The target was a DUF3486 family protein from Enterobacteriaceae, or possibly one domain of it, with this sequence: MENLQKNKRGRLSKIELLPEKIKRKLDKMLISRKYSQTEILNIINQDIVIAGCSELVLSKAGLSRYAISLVNAVSVARKHGEASRRYKHAELHRRLDKLESKIDRLGTRLEQVLEVIEKN

The starting binder was a 120-residue nanobody (VHH), with this sequence: EVQLVESGGGLVQPGGSLTLSCAASGFTFSNADMAWYRQAPGKKRELVAGIVNDGSTNYDDSVKGRFTISRDNAKNSVYLQMNSLRAEDTAVYYCARSIYLDDEWSALVWGQGTLVTVSS

The site on the target was largely helical. Its helices supplied the basic Lys21, Arg24, Lys25 and Lys28, the nonpolar Ile22, Ile43, Ile50 and Ala51, the polar Asn42 and Gln46, and the acidic Asp47, while Lys34 and Tyr35 lay in a loop. Residues are numbered sequentially along each chain, not by an antibody scheme. All the structures and outcomes described here were computed, and none was measured in a laboratory. Each trial made one replacement in the best design so far, beginning with a nanobody that could not be placed on the target with confidence.

The first trial changed Asn53 to Asp in CDR2 and gave a poorer predicted binder. The replacement exchanged a neutral amide for a negative carboxylate of nearly the same shape. Neither version had a reliable position on the target, so no contact could explain the decline. The starting design was kept.

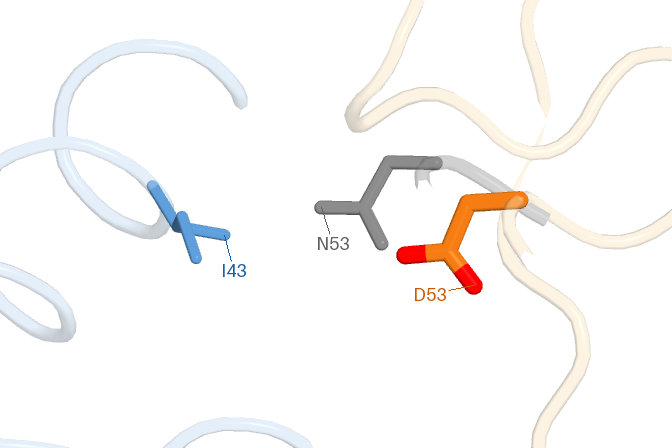
Asn53 to Asp is shown with target Ile43, with the old side chain in gray, the new one in orange and the target residue in blue. Dashes in these pictures mark polar contacts in a single prediction; the description keeps to bonds found in a majority of the models.

Ala32 to Arg, in CDR1, was predicted to be deleterious. A small methyl group gave way to a long, positively charged side chain. The binding arrangement remained uncertain, which left the result without a structural explanation, and Ala32 stayed.

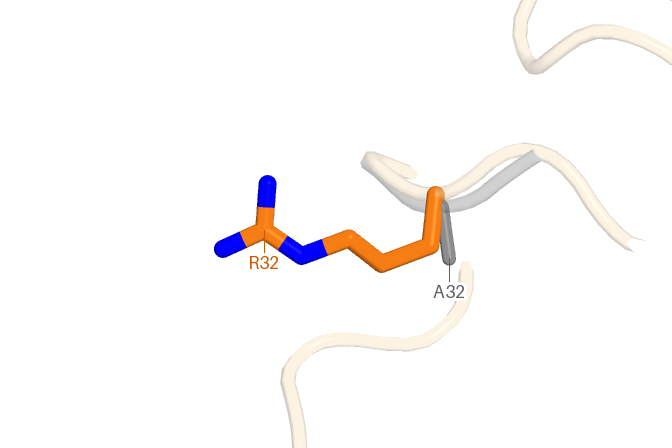
Ala32 to Arg is shown with the designs superimposed and no target residue near enough to draw.

Ser106 to Asp, in CDR3, produced a better predicted binder. The nanobody now had a well-defined position, in which Asp106 lay against target Lys21 and formed a salt bridge with it. Lysine offers a hydrocarbon stem for packing as well as a charged tip, and engaging it probably helped to anchor the loop. Asp106 was carried forward.

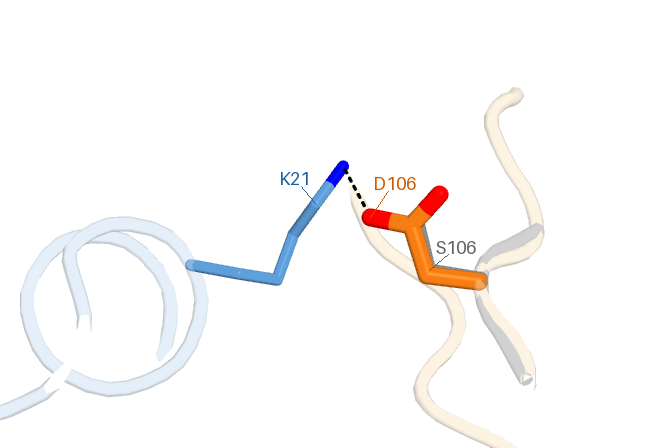
Ser106 to Asp is shown beside target Lys21, with the designs superimposed.

With Phe27 to Leu in CDR1, the variant outperformed the best design so far in silico. Phe27 had rested against target Gln46 and Ile50, whereas leucine kept only the Ile50 contact. Elsewhere, binder Thr28 lost a hydrogen bond to target Gln46, and binder Leu108 gained packing against target Ala51. The smaller side chain may have let the binder settle more comfortably on this nonpolar patch, which shows why contacts beyond the replaced residue deserve a look. Leu27 was kept alongside Asp106.

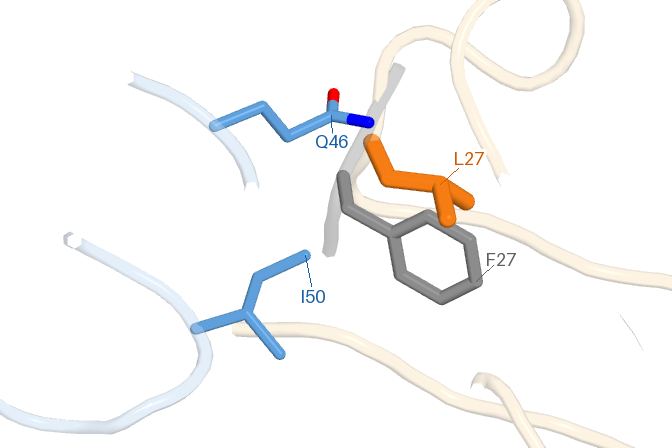
Phe27 to Leu is shown with target Gln46 and Ile50.

Asp102 to Gln, in CDR3, was predicted to be harmful. The aspartate had formed salt bridges with target Arg24 and Lys28, but glutamine only grazed those residues. An amide can make hydrogen bonds yet carries no net charge, so the loss of attraction to this basic stretch was the likely cause. Asp102 was retained.

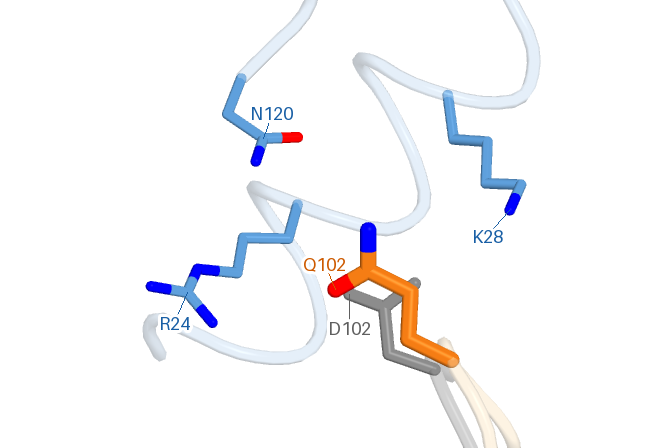
Asp102 to Gln is shown with target Arg24, Lys28 and Asn120.

Changing Asp33 to Ala in CDR1 gave a far poorer predicted binder. Asp33 had made a salt bridge with target Lys25, while alanine had no lasting contact with the target. The salt bridge between binder Asp54 and target Lys34 disappeared too. This suggested that Asp33 both supplied an attraction of its own and helped to hold neighbouring CDR2 in register. The replacement was discarded.

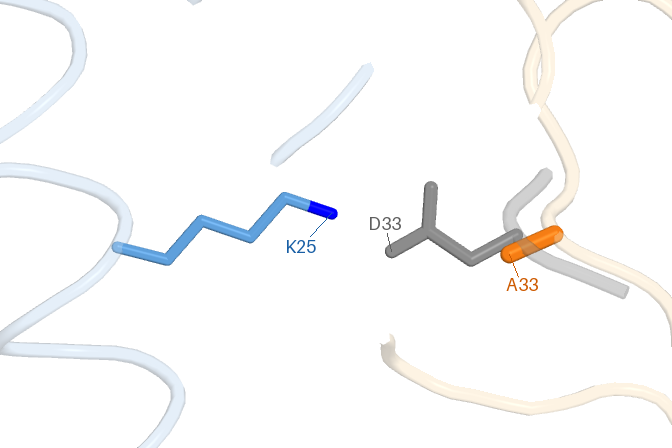
Asp33 to Ala is shown next to target Lys25.

The variant carrying Val109 to Trp, in CDR3, underperformed in silico. Valine had made only glancing contact with target Ile50, and the much larger tryptophan did no more. Meanwhile, binder Asp33 and Asp54 lost their respective salt bridges to target Lys25 and Lys34, and binder Leu108 came away from target Ala51. The added bulk seemed to shift the binder without bringing anything in return, so Val109 stayed.

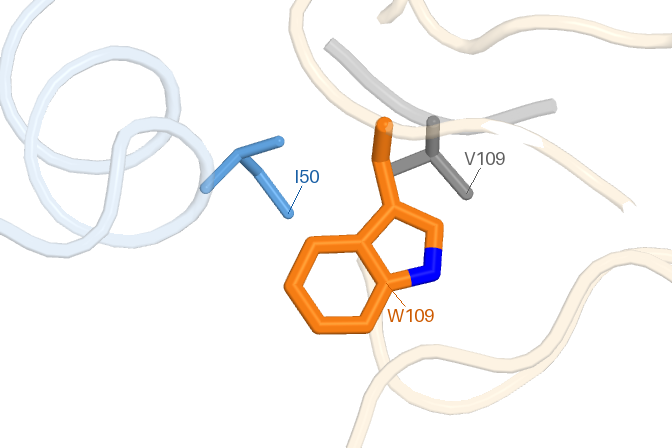
Val109 to Trp is shown with target Ile50.

Ile99 to Lys, also in CDR3, was predicted to be severely damaging. Isoleucine had nestled against target Lys21, Ile22 and Asp47, and with lysine the nanobody could no longer be placed reliably. Although a lysine might in principle pair with Asp47, it would also sit close to the target's own lysines and give up branched, nonpolar packing. Either cost could have contributed, but there were no dependable new contacts to check. Ile99 was kept.

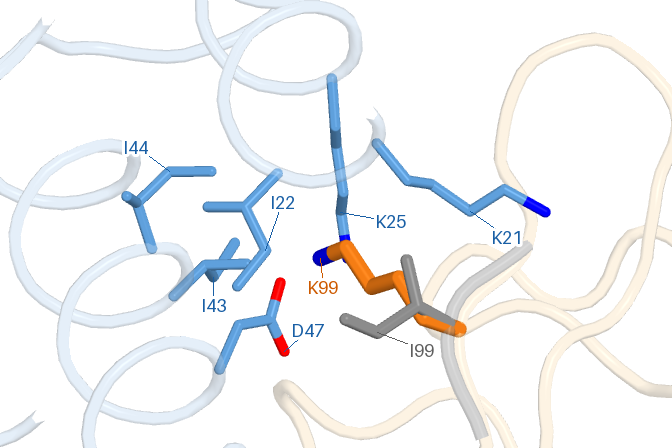
Ile99 to Lys is shown on superimposed designs among target Lys21, Ile22, Lys25, Ile43, Ile44 and Asp47.

Asp106 to Gly, in CDR3, made the design a much poorer predicted binder. Removing the side chain took away the packing and salt bridge with target Lys21, and the whole binding arrangement became uncertain, as it had been with serine here. The position appeared to need a side chain substantial enough to engage the target, and glycine may also have loosened the loop. Asp106 remained.

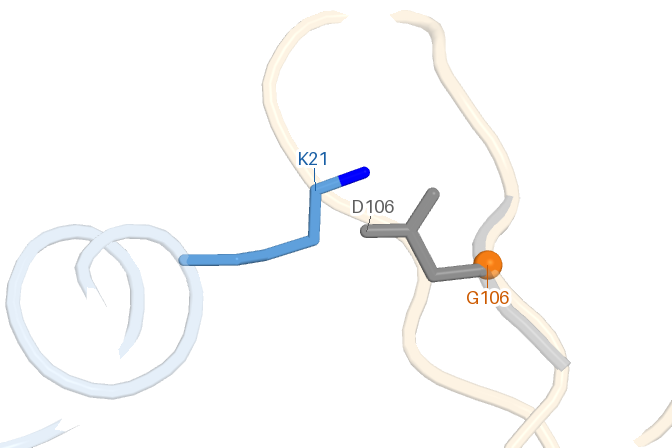
Asp106 to Gly is shown beside target Lys21, with the designs superimposed.

Leu101 to Val, in CDR3, was predicted to be beneficial. Leucine had spread across target Lys21, Arg24, Lys25 and Lys28, whereas valine touched just Arg24 and Lys25. Binder Arg97 also came close to target Lys25, a meeting of like charges that is usually unfavourable. The contacts therefore did not explain the gain, though a compact, beta-branched residue may have suited the shape of the loop. Val101 joined Leu27 and Asp106 in the best design so far.

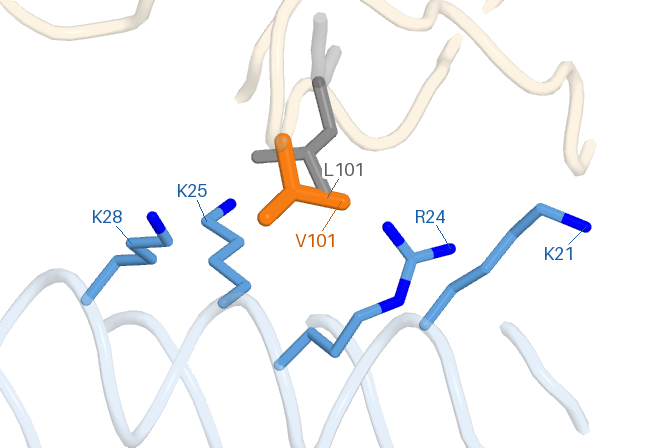
Leu101 to Val is shown with target Lys21, Arg24, Lys25 and Lys28.

Thr28 to Ile, in CDR1, was predicted to be neutral. Threonine and isoleucine alike formed a backbone hydrogen bond to target Gln46, a kind of contact that can survive a change of side chain. Binder Glu104 gained packing against target Lys21, while binder Leu27 lost its hold on target Ile50, and these shifts may have cancelled out. With no gain to preserve, Thr28 stayed.

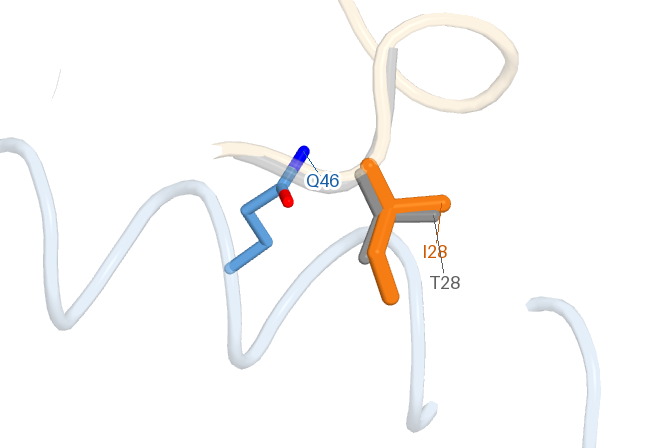
Thr28 to Ile is shown next to target Gln46.

Glu104 to Gln, in CDR3, was predicted to be harmless, though it brought no improvement. Glutamate had formed a salt bridge with target Arg24, while glutamine merely brushed target Lys21. That bridge was apparently dispensable, perhaps because binder Asp102 already paired with Arg24. Salt bridges that look alike in a structure need not contribute equally. The design kept Glu104.

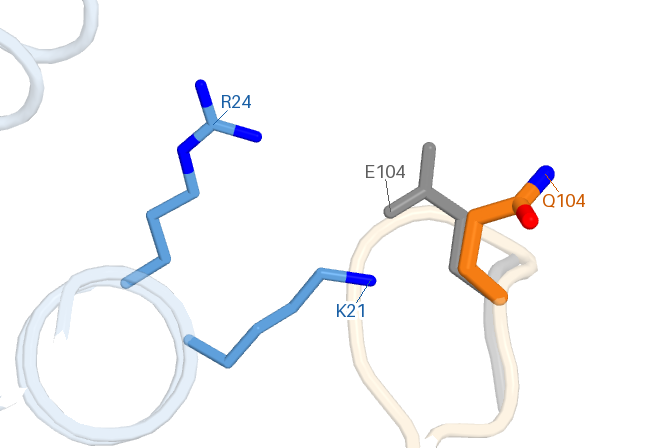
Glu104 to Gln is shown with target Lys21 and Arg24.

With Asn53 to Trp in CDR2, the variant performed about as well in silico as the best design so far. Asparagine had made a hydrogen bond to target Tyr35, and tryptophan instead lay against target Met29, Tyr35 and Ile43. Nonpolar packing plausibly made up for the lost polar contact. The earlier aspartate here had been tested in a design with no settled position, so it offered no direct comparison. Asn53 was retained.

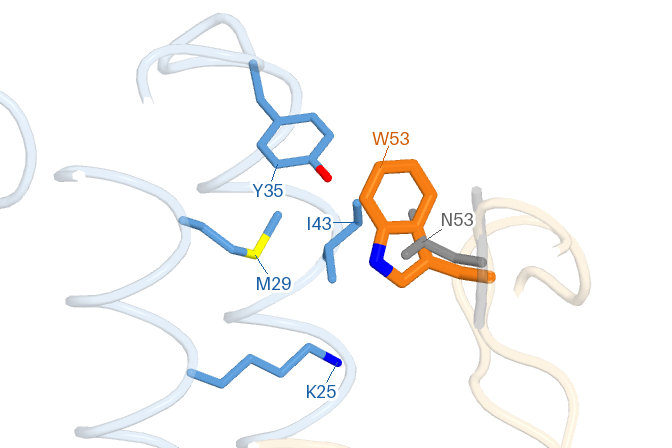
Asn53 to Trp is shown among target Lys25, Met29, Tyr35 and Ile43.

Tyr100 to Ala, in CDR3, was predicted to be tolerated, with essentially no change. Tyrosine had only skimmed target Lys25, and the same was true of alanine. Despite sitting between residues that packed against the target, the aromatic ring seemed to add little to the interface. Tyr100 was left in place.

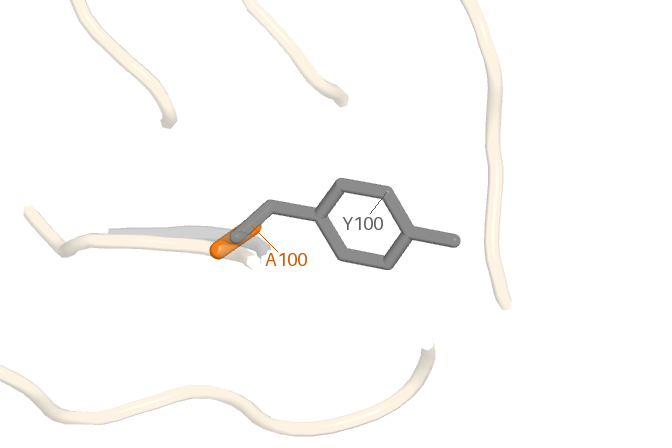
Tyr100 to Ala is shown with no target residue close enough to draw.

Asp106 to Trp, in CDR3, gave a comparable predicted binder. The salt bridge with target Lys21 was gone, but tryptophan still packed against that residue and reached target Pro19 and Ile22 as well. Binder Glu104 also gained packing against Lys21, while binder Leu27 lost contact with target Ile50. Taken with the serine and glycine results, this suggested that position 106 needed a good grip around Lys21, which either a charge pair or a broad ring could provide. Asp106 stayed.

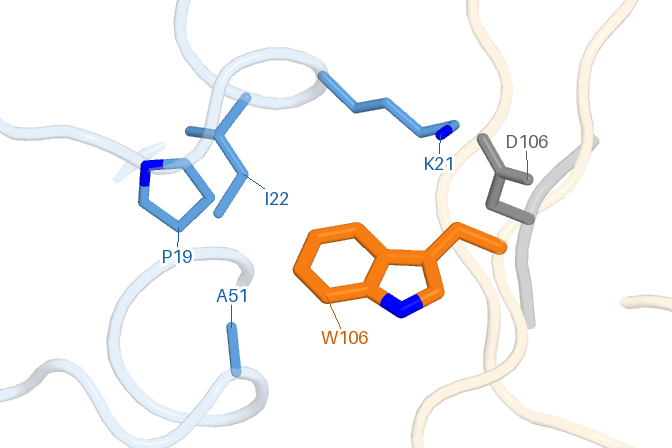
Asp106 to Trp is shown with target Pro19, Lys21, Ile22 and Ala51.

Ile99 to Phe, in CDR3, was predicted to be strongly deleterious. In the best design so far, isoleucine sat against target Ile22 and Asp47. Phenylalanine kept those contacts and added target Lys21 and Lys25, but binder Leu27 parted from target Ile50, and binder Arg97 moved away from target Lys25. These changes alone did not account for so large a decline. Together with the lysine result, they suggested a snug spot suited to a compact aliphatic side chain, and Ile99 was kept.

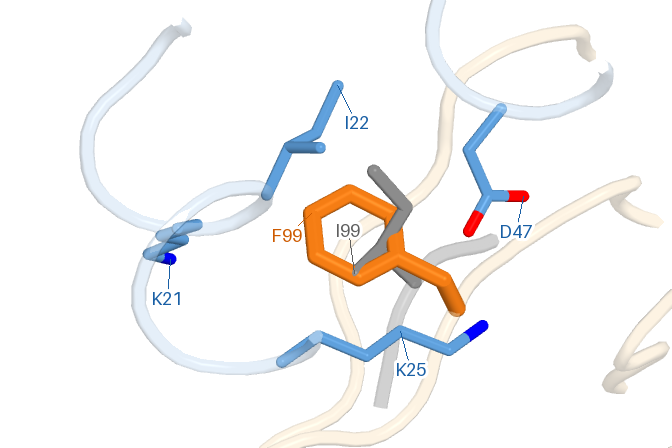
Ile99 to Phe is shown among target Lys21, Ile22, Lys25 and Asp47.

The variant with Asp102 to Trp, in CDR3, underperformed in silico by a wide margin. The salt bridges with target Arg24 and Lys28 gave way to packing against target Arg24 and Glu91. Glutamine and tryptophan had each removed the negative charge and each fared worse than aspartate, which pointed to charge as the key property here. The bulk of tryptophan may have added to the penalty. Asp102 was retained.

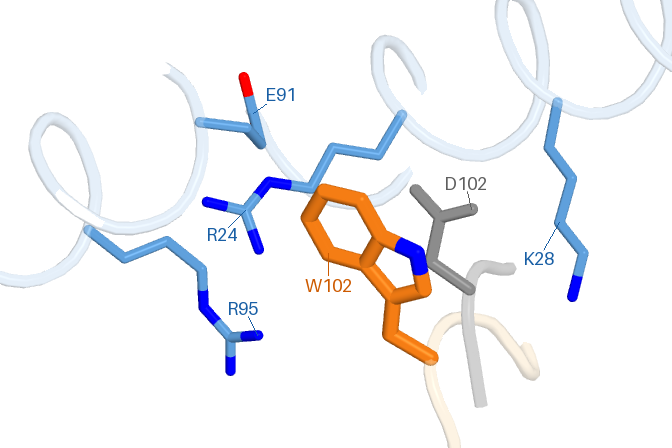
Asp102 to Trp is shown with target Arg24, Lys28, Glu91 and Arg95.

The best design overall combined Ser106 to Asp, Phe27 to Leu and Leu101 to Val. It was a far better predicted binder than the starting nanobody, and its interface was modelled with confidence.

Its sequence was: EVQLVESGGGLVQPGGSLTLSCAASGLTFSNADMAWYRQAPGKKRELVAGIVNDGSTNYDDSVKGRFTISRDNAKNSVYLQMNSLRAEDTAVYYCARSIYVDDEWDALVWGQGTLVTVSS

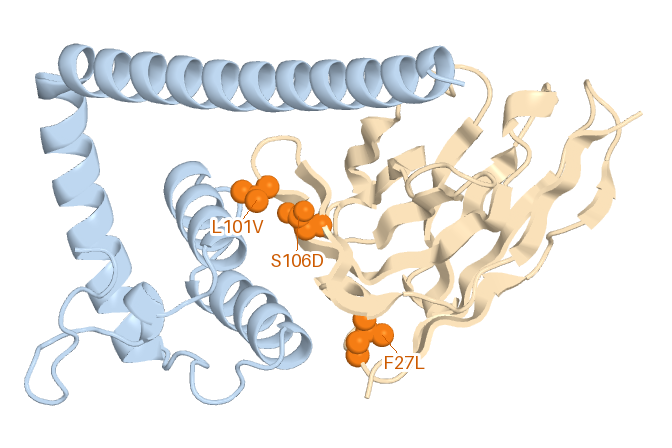
The whole final complex is shown with the target in pale blue, the binder in pale orange and the side chains that differ from the start as orange spheres.

Against this target, the predictions favoured acidic binder residues facing the basic side chains of the site. The clearest needs were binder Asp33, paired with target Lys25, and binder Asp102, paired with target Arg24 and Lys28. Binder position 106 needed a side chain that engaged target Lys21, with aspartate and tryptophan serving about equally. Binder Asp54 paired with target Lys34 but was never replaced, while the charge on binder Glu104 appeared optional.

For packing, the predictions favoured modest aliphatic side chains: binder Ile99 against target Ile22 and Asp47, binder Val101 against target Arg24 and Lys25, and binder Leu27 against target Ile50. Binder Val2, Arg97 and Leu108 also gathered around Ile50, with Arg97 forming a salt bridge to target Asp47, and binder Asn31 rested on target Ile43, although none of these was tested by replacement. Binder positions 28, 53 and 100 each accepted a quite different side chain without predicted benefit.

The changes to avoid in the binder, by these predictions, were removing the negative charge at 33 or 102, leaving only serine or glycine at 106, putting lysine or phenylalanine at 99, and adding the bulk of tryptophan at 102 or 109. Well-placed charges and a close fit were favoured over simply touching more of the target.